# An antibody Fv against a Rap1a immunity protein domain

The starting design was an antibody Fv set against a mostly helical face of a Rap1a immunity protein domain-containing protein from Hyphomicrobiales.

Target: MCAVAPALIGMLASAPAQGRLDDTSDKRSGHGLVRACEAEQAAAASWCAAYLMGIADTLTAFGEGGHKGGLCGAAYQIEDLGETFLTWMRKHPQFLDLDMLAGASLALRERWPCR

Starting Fv: VH: QVQLVQSGAEVKKPGSSVKVSCKASGGTSDVLRISWVRQAPGQGLEWMGWIYLFSGYTNYAQKFQGRVIITADESSNTAYMELNSLKSEDTAVYYCAKGPGPDRGSGYLRKNKRIDIWGQGTMVTVSS VL: DIVLTQTPLSLPVSLGDQASISCRSSQSLLDSDGNTYFHWYLQKPGQSPKLLIYKVSNLASGVPDRFSGSGSGTDFTLKISRVEAEDLGVYFCSQVTAGYNSTFGAGTKLELK

In silico complex, binder last:
Amino acid sequence: MCAVAPALIGMLASAPAQGRLDDTSDKRSGHGLVRACEAEQAAAASWCAAYLMGIADTLTAFGEGGHKGGLCGAAYQIEDLGETFLTWMRKHPQFLDLDMLAGASLALRERWPCR
Amino acid sequence: QVQLVQSGAEVKKPGSSVKVSCKASGGTSDVLRISWVRQAPGQGLEWMGWIYLFSGYTNYAQKFQGRVIITADESSNTAYMELNSLKSEDTAVYYCAKGPGPDRGSGYLRKNKRIDIWGQGTMVTVSS
Amino acid sequence: DIVLTQTPLSLPVSLGDQASISCRSSQSLLDSDGNTYFHWYLQKPGQSPKLLIYKVSNLASGVPDRFSGSGSGTDFTLKISRVEAEDLGVYFCSQVTAGYNSTFGAGTKLELK
């Protein structure tokens, strides 16, 4: 059993002090998430589903709180998140150079909108 | 309807390389992945690899790893297959191919795991 | 690596005969999602392969109902109830992995006696 828990606690105590996301880098761009989602679709280990689930959970909480920018009525299998994002990005390639959150959030909100 | 149109036949010497193009036209919003399959004269079909047109993400069959390079130009919906260090046994027809887009039954591309649209094929002859 | 073994490699027939082609896989093709991504193709002389049957038993668009596919797990069969001249050619079985890697059987040539 490795001693990862103490390192994670230490990282949490130091990292959240920023409180904001920096703008686009190659690893955080729409290109990066597209590649991660394609890799997962092709059965390679990747981070697409984990990232998109976190966004979906957060936006669902906003929608349940009455925020129209959240998700409402979302029901999906995990694999559907990646395909929803990829389908949306192919129609909106201008989002490839933006932070991956931009395309990710809009794709999910378009699929499960709040009225 | 999607159509896949390939570049013309080529004659090559051993040790050289060939680059075959495959252009998708028609309803191209459904073109996600292009696969390359070859067929030696009188022989069966042999999968070489695929590429995601949108990002250029590739996967190659073990047999061709290190000799094949598959690339894409997403803006023109064109995939390319380059085979290096050609030998006489590489004489074959080279096909590009794709699976179906979303259909009413599955709803998602990942559930349509098959090839249904083939290019016309490109004969590559490697003469010693 | 999945190997598909077709039998026979050559199947001479007379027009009107029933024909049966077998394909066996080195491992089960049942996917974790409950589907079996196993397909049949027909390649007529001088043409590209053409999808005939997908996911074991589903006829592709435009394929006449004299064609049928069956099987599960590792053993699959293509049947033609009454062979017509347009059915002549080479039949390939195929499977697709979770990673979209395809493999093909060696082919069965359906030809006139």
């Amino acid at each position: 059993m490795c001693a990862v828990a103490p390192a994670l606690i230490g990282m949490l105590a130091s990292a959240p002090a920023q409180g904001r996301l920096d703008d686009t880098s190659d690893k955080r761009s729409g290109h990066g998430l597209v590649r991660a989602c394609e890799a997962e679709q092709a059965a390679a280990a990747s981070w697409c589903a984990a990232y998109l689930m976190g966004i979906a959970d957060t936006l669902t909480a906003f929608g349940e709180g009455g925020h129209k920018g959240g998700l409402c009525g979302a029901a999906y299998q995990i694999e559907d998140l990646g395909e929803t994002f990829l389908t949306w990005m192919r129609k909106h390639p201008q989002f490839l150079d933006l932070d991956m959150l931009a395309g990710a959030s809009l794709a999910l909100r378009e699929r499960w909108p709040c009225r | 309807q999607v159509q896949l149109v390939q570049s013309g036949a080529e004659v090559k010497k051993p040790g050289s390389s060939v680059k075959v193009s495959c252009k998708a036209s028609g309803g191209t919003s459904d073109v996600l992945r292009i696969s390359w399959v070859r067929q030696a004269p009188g022989q069966g079909l042999e999968w070489m690899g695929w590429i995601y047109l949108f990002s250029g993400y590739t996967n190659y069959a073990q047999k061709f790893q290190g000799r094949v390079i598959i690339t894409a130009d997403e803006s023109s919906n064109t995939a390319y297959m380059e085979l290096n260090s050609l030998k006489s046994e590489d004489t074959a027809v080279y096909y590009c191919a794709k699976g179906p887009g979303p259909d009413r039954g599955s709803g998602y591309l990942r559930k349509n795991k098959r090839i249904d649209i083939w290019g016309q094929g490109t004969m590559v002859t490697v003469s010693s | 690596d999945i190997v598909l073994t077709q039998t026979p490699l050559s199947l001479p027939v007379s027009l009107g005969d029933q024909a049966s082609i077998s394909c066996r896989s080195s491992q089960s093709l049942l996917d974790s999602d409950g589907n079996t991504y196993f397909h049949w193709y027909l390649q007529k002389p001088g043409q590209s392969p053409k999808l005939l049957i997908y996911k074991v038993s589903n006829l592709a668009s435009g394929v006449p109902d004299r064609f049928s596919g069956s099987g599960s797990g590792t053993d699959f069969t293509l049947k033609i109830s009454r062979v017509e001249a347009e059915d002549l050619g080479v039949y390939f079985c195929s499977q697709v992995t979770a990673g979209y890697n395809s493999t093909f059987g060696a082919g069965t040539k359906l030809e006139l006696k």

Numbering runs sequentially along the heavy (HC) and light (LC) chains. Structures and effects all came from computation, not experiment.

CDR-H2 lay along the target helix carrying E38 and Q41, with HC F54 reaching across to target M89 and R90. CDR-H3 met an acidic patch formed by target E79, D80 and E83, while LC Y100 rested on target Q41 and A42. Each mutant was compared with its parent, the best design up to that point.

## HC Y52K + LC Y100W

HC Y52 packed against target E38 and Q41 and hydrogen-bonded to Q41, which LC Y100 also touched. Replacing both was predicted to be very harmful. The mutant could not be placed reliably, perhaps because Q41 had lost both tyrosine neighbours.

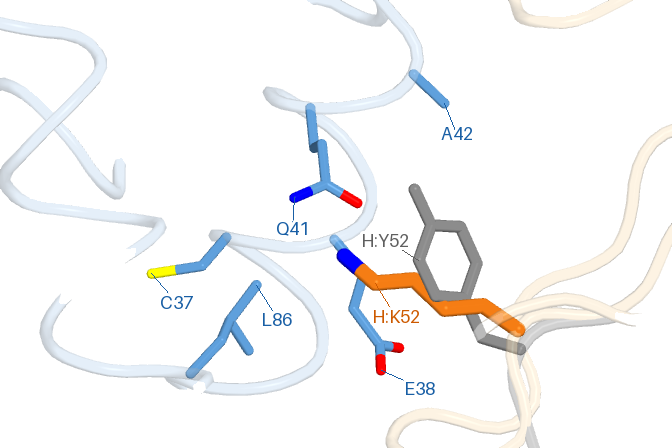
HC Y52K on the parent's pose near target E38 and Q41, with the old side chain gray, the new one orange and target residues blue. Only one of the repeated predictions is pictured each time, with dashes for its possible hydrogen bonds; a bond that most other predictions lack is treated as absent in the text.

## HC Y52S + HC F54N

This pair replaced HC Y52 and HC F54, whose ring lay against target V34, M89, R90 and L96. The predicted effect was severely harmful, and no dependable pose emerged. Small polar side chains probably left too much nonpolar surface uncovered.

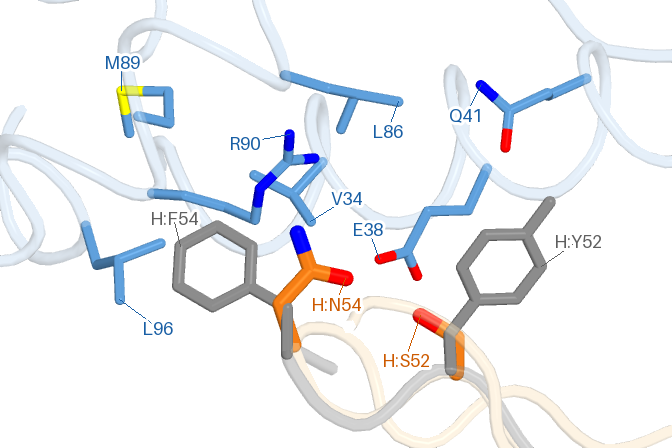
HC Y52S + HC F54N on the parent's pose, with target V34, E38, Q41 and M89.

## HC Y52L + HC Y57H

Beside HC Y52, HC Y57 covered target R35, E38 and A39. Changing the two was predicted to do great harm, leaving the docking uncertain. Leucine cannot make the side-chain hydrogen bond and histidine covers less helix, so either could have contributed.

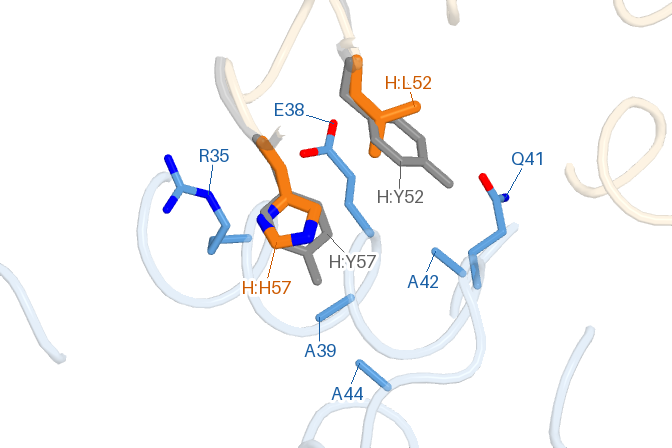
HC Y52L + HC Y57H on the parent's pose, near target R35, E38 and Q41.

## HC Y108Q + LC Y100D

HC Y108 packed on target D80 and E83 and hydrogen-bonded to target R111, while LC Y100 covered target Q41 and A42. This mutant was predicted to be strongly harmful and had no trustworthy pose. Losing rings at two separate patches may have cost too much packing.

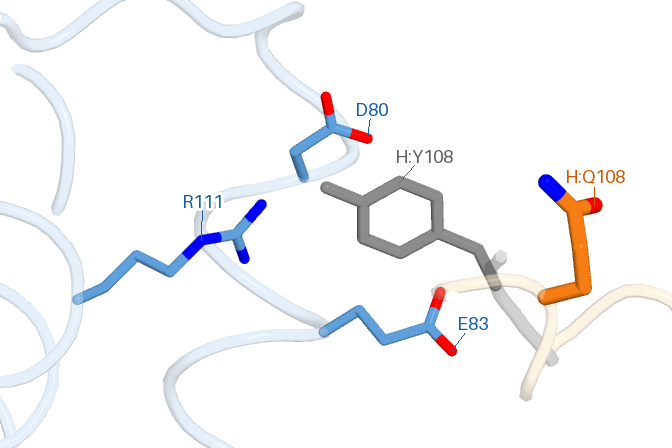
HC Y108Q on the parent's pose, with target D80, E83 and R111.

## HC Y57F + LC G99S

HC Y57 lay on target R35, E38 and A39, and LC G99 only grazed target A42 and A43. Together the changes were predicted to be harmful, with an uncertain pose. The contacts did not explain this, since the ring survived and its hydroxyl had no evident partner.

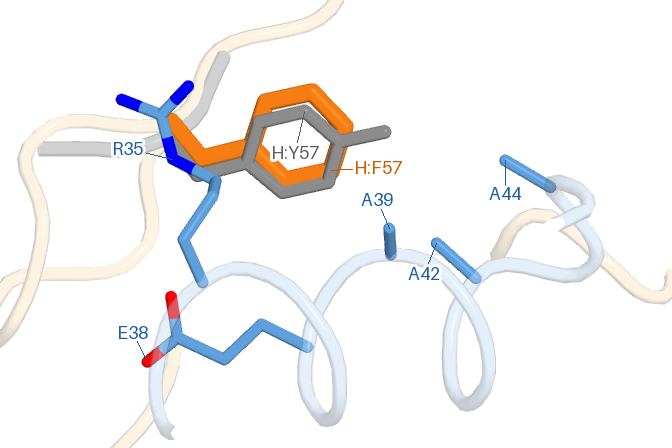
HC Y57F beside target R35, E38 and A39.

## HC Y52R

Here only the tyrosine against target E38 and Q41 changed. Arginine was predicted to be very harmful, and no reliable complex formed in the model. Although it could in principle pair with E38, the site seemed to depend more on tyrosine's shape and hydrogen bond than on charge.

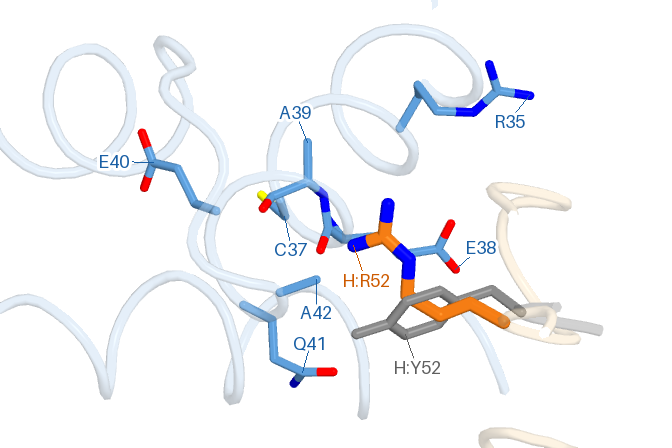
HC Y52R on the parent's pose, near target E38 and Q41.

## HC Y52W + LC Y100D

Both tyrosines touching target Q41 were exchanged, one for a larger ring and one for an acid. The prediction was of severe harm, without a settled pose. Tryptophan may have fitted poorly, but aspartate could equally have spoiled the packing on target A42.

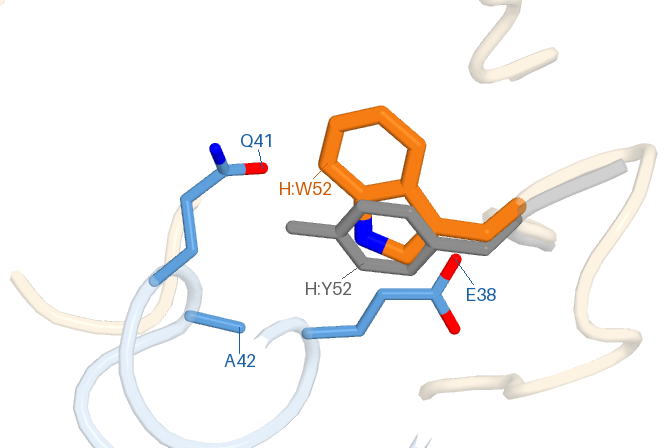
HC Y52W on the parent's pose, with target E38, Q41 and A42.

## HC R33H + HC R110H

HC R33 hydrogen-bonded to target Q41, and HC R110 packed on target E79 and formed salt bridges with D80 and E83. Two histidines were predicted to be highly harmful. The placement became doubtful, plausibly because short, mostly neutral histidine lacks arginine's reach and charge.

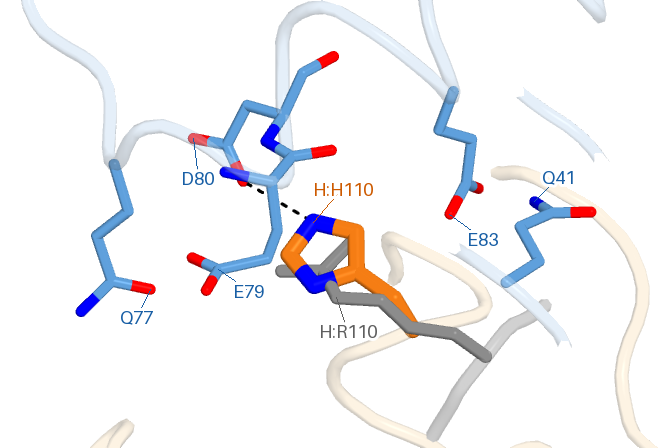
HC R110H facing target E79, D80 and E83.

## HC S55T + LC A98Q

HC S55 hydrogen-bonded to target E38, and LC A98 brushed target Q41, A42 and A43. These changes were predicted to be very harmful and yielded no convincing pose. Threonine retains a hydroxyl, so added bulk at either site was a possible cause.

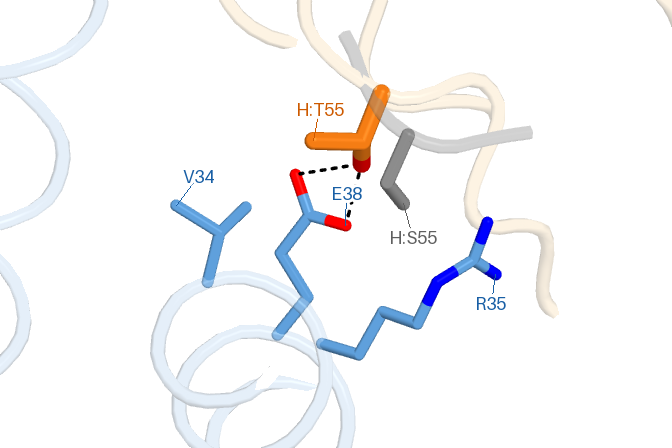
HC S55T near target V34, R35 and E38.

## HC Y57A + HC Y108F

This mutant removed the ring covering target R35, E38 and A39, along with the hydroxyl of HC Y108, the residue bonded to target R111. Great harm was predicted, and the pose was unresolved. Lost packing or a lost hydrogen bond could account for it.

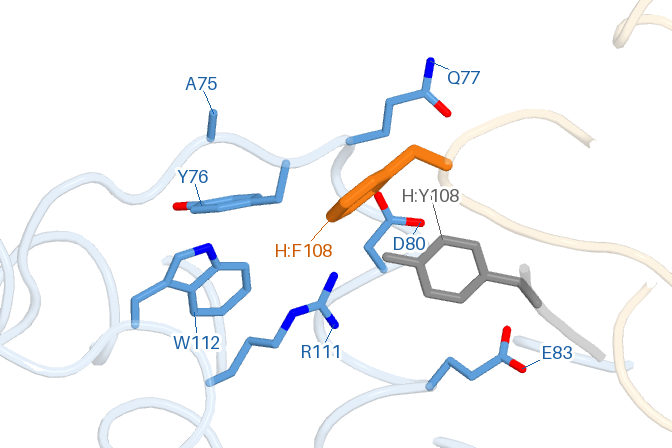
HC Y108F on the parent's pose, with target D80, E83 and R111.

## HC K111R + LC Y100F

HC K111 made only glancing contact with target Q77, while LC Y100 packed on target Q41 and A42. The pair was predicted to be helpful and became the parent. LC F100 kept the same packing, suggesting that the hydroxyl was dispensable. HC R111 found no stable partner, HC S106 moved onto target D80, and HC Y108 lost its packing on D80 and E83. These shifts did not clearly explain the gain.

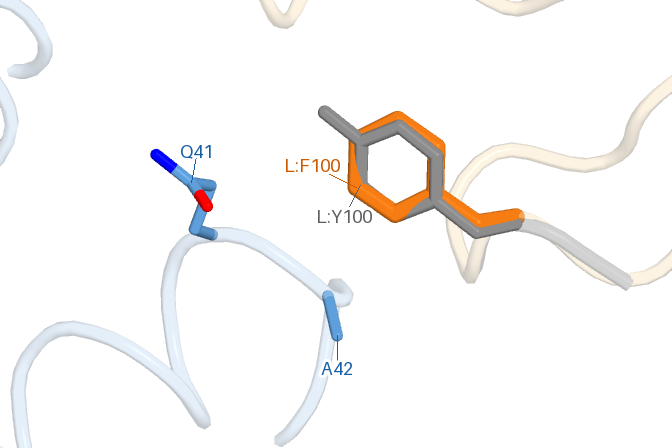
LC Y100F against target Q41 and A42.

## HC F54Y

HC F54 occupied the largely nonpolar patch of target V34, M89, R90 and L96. Adding a hydroxyl was predicted to be severely harmful, and the Fv no longer docked reliably. The patch probably had little tolerance for extra length or polarity.

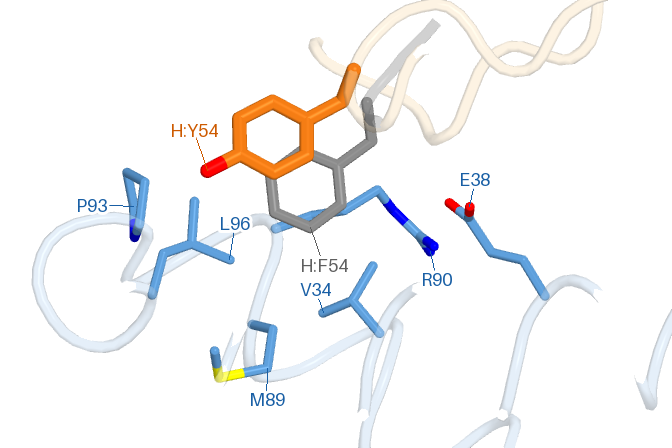
HC F54Y on the parent's pose, among target V34, M89, R90 and L96.

## HC R104S + LC A98P

HC R104 had no persistent target contact, and LC A98 only skimmed target Q41, A42 and A43. This combination was predicted to be very helpful, and both changes were carried forward. Neither residue gained contacts. Elsewhere, the HC T28 backbone bonded to target R90, HC F54 reached target P93 and HC P102 packed on target T87, while HC S106 left D80. The benefit was probably indirect, through a stiffer CDR-L3, a reseated CDR-H3 or both.

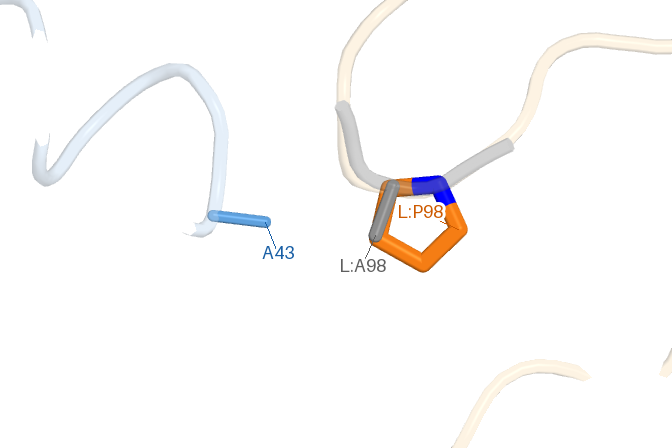
LC A98P beside target A43.

## HC F54L

In this parent, HC F54 touched target V34, M89, R90, P93 and L96. Leucine was predicted to be helpful and was kept. It held V34, M89 and R90 but released the other two, while HC L32 gained target L86 and framework HC E74 packed on P93. Unlike tyrosine or asparagine, leucine is both compact and nonpolar, which may have let its neighbours settle closer.

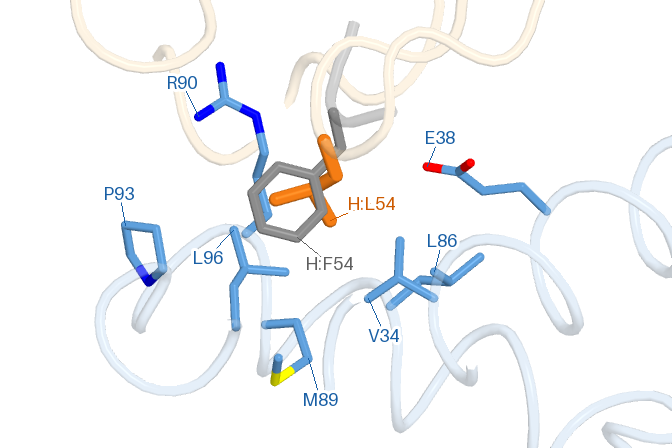
HC F54L among target V34, L86, M89, R90 and P93.

## The resulting design

The best design carried HC F54L + HC R104S + HC K111R + LC A98P + LC Y100F, and was predicted to be a large improvement on the start.

Final Fv: VH: QVQLVQSGAEVKKPGSSVKVSCKASGGTSDVLRISWVRQAPGQGLEWMGWIYLLSGYTNYAQKFQGRVIITADESSNTAYMELNSLKSEDTAVYYCAKGPGPDSGSGYLRRNKRIDIWGQGTMVTVSS VL: DIVLTQTPLSLPVSLGDQASISCRSSQSLLDSDGNTYFHWYLQKPGQSPKLLIYKVSNLASGVPDRFSGSGSGTDFTLKISRVEAEDLGVYFCSQVTPGFNSTFGAGTKLELK

In its confidently modelled interface, HC Y108 again packed on target D80 and E83, and HC R111 now bonded to target Q77 and D80. Salt bridges joined HC E74 to target R90 and HC D103 to target K91.

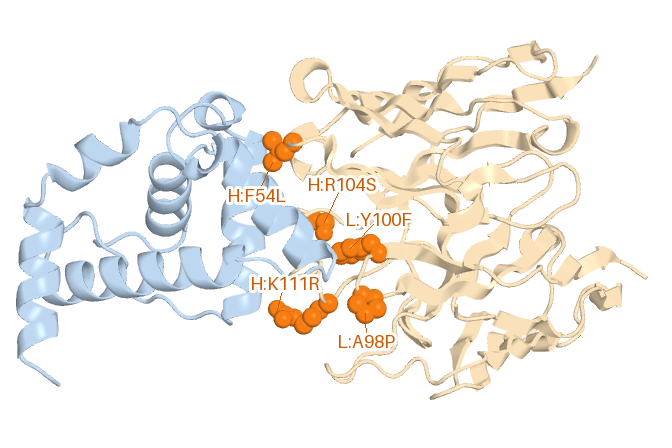
The final complex, with the target pale blue, the binder pale orange and the changed side chains as orange spheres.

## What this target wants

Along the target helix bearing E38 and Q41, the predictions favored keeping tyrosine at HC 52 and HC 57, serine at HC 55 and a phenyl ring at LC 100. Every mutant lacking HC Y52 fared much worse, though only arginine was tested alone. The patch around target V34 and M89 preferred a compact hydrophobe at HC 54, with leucine ahead of phenylalanine and tyrosine strongly disfavored.

Opposite target E79, D80 and E83, the favored arrangement was HC Y108 with arginines at HC 110 and HC 111, while target R90 and K91 suited backbone carbonyls and acids. At the margins, HC S104 and LC P98 were favored together. The predictions argued against trading the contacting rings for charged or small polar side chains, or shortening the interface arginines, although most of that evidence came from paired changes.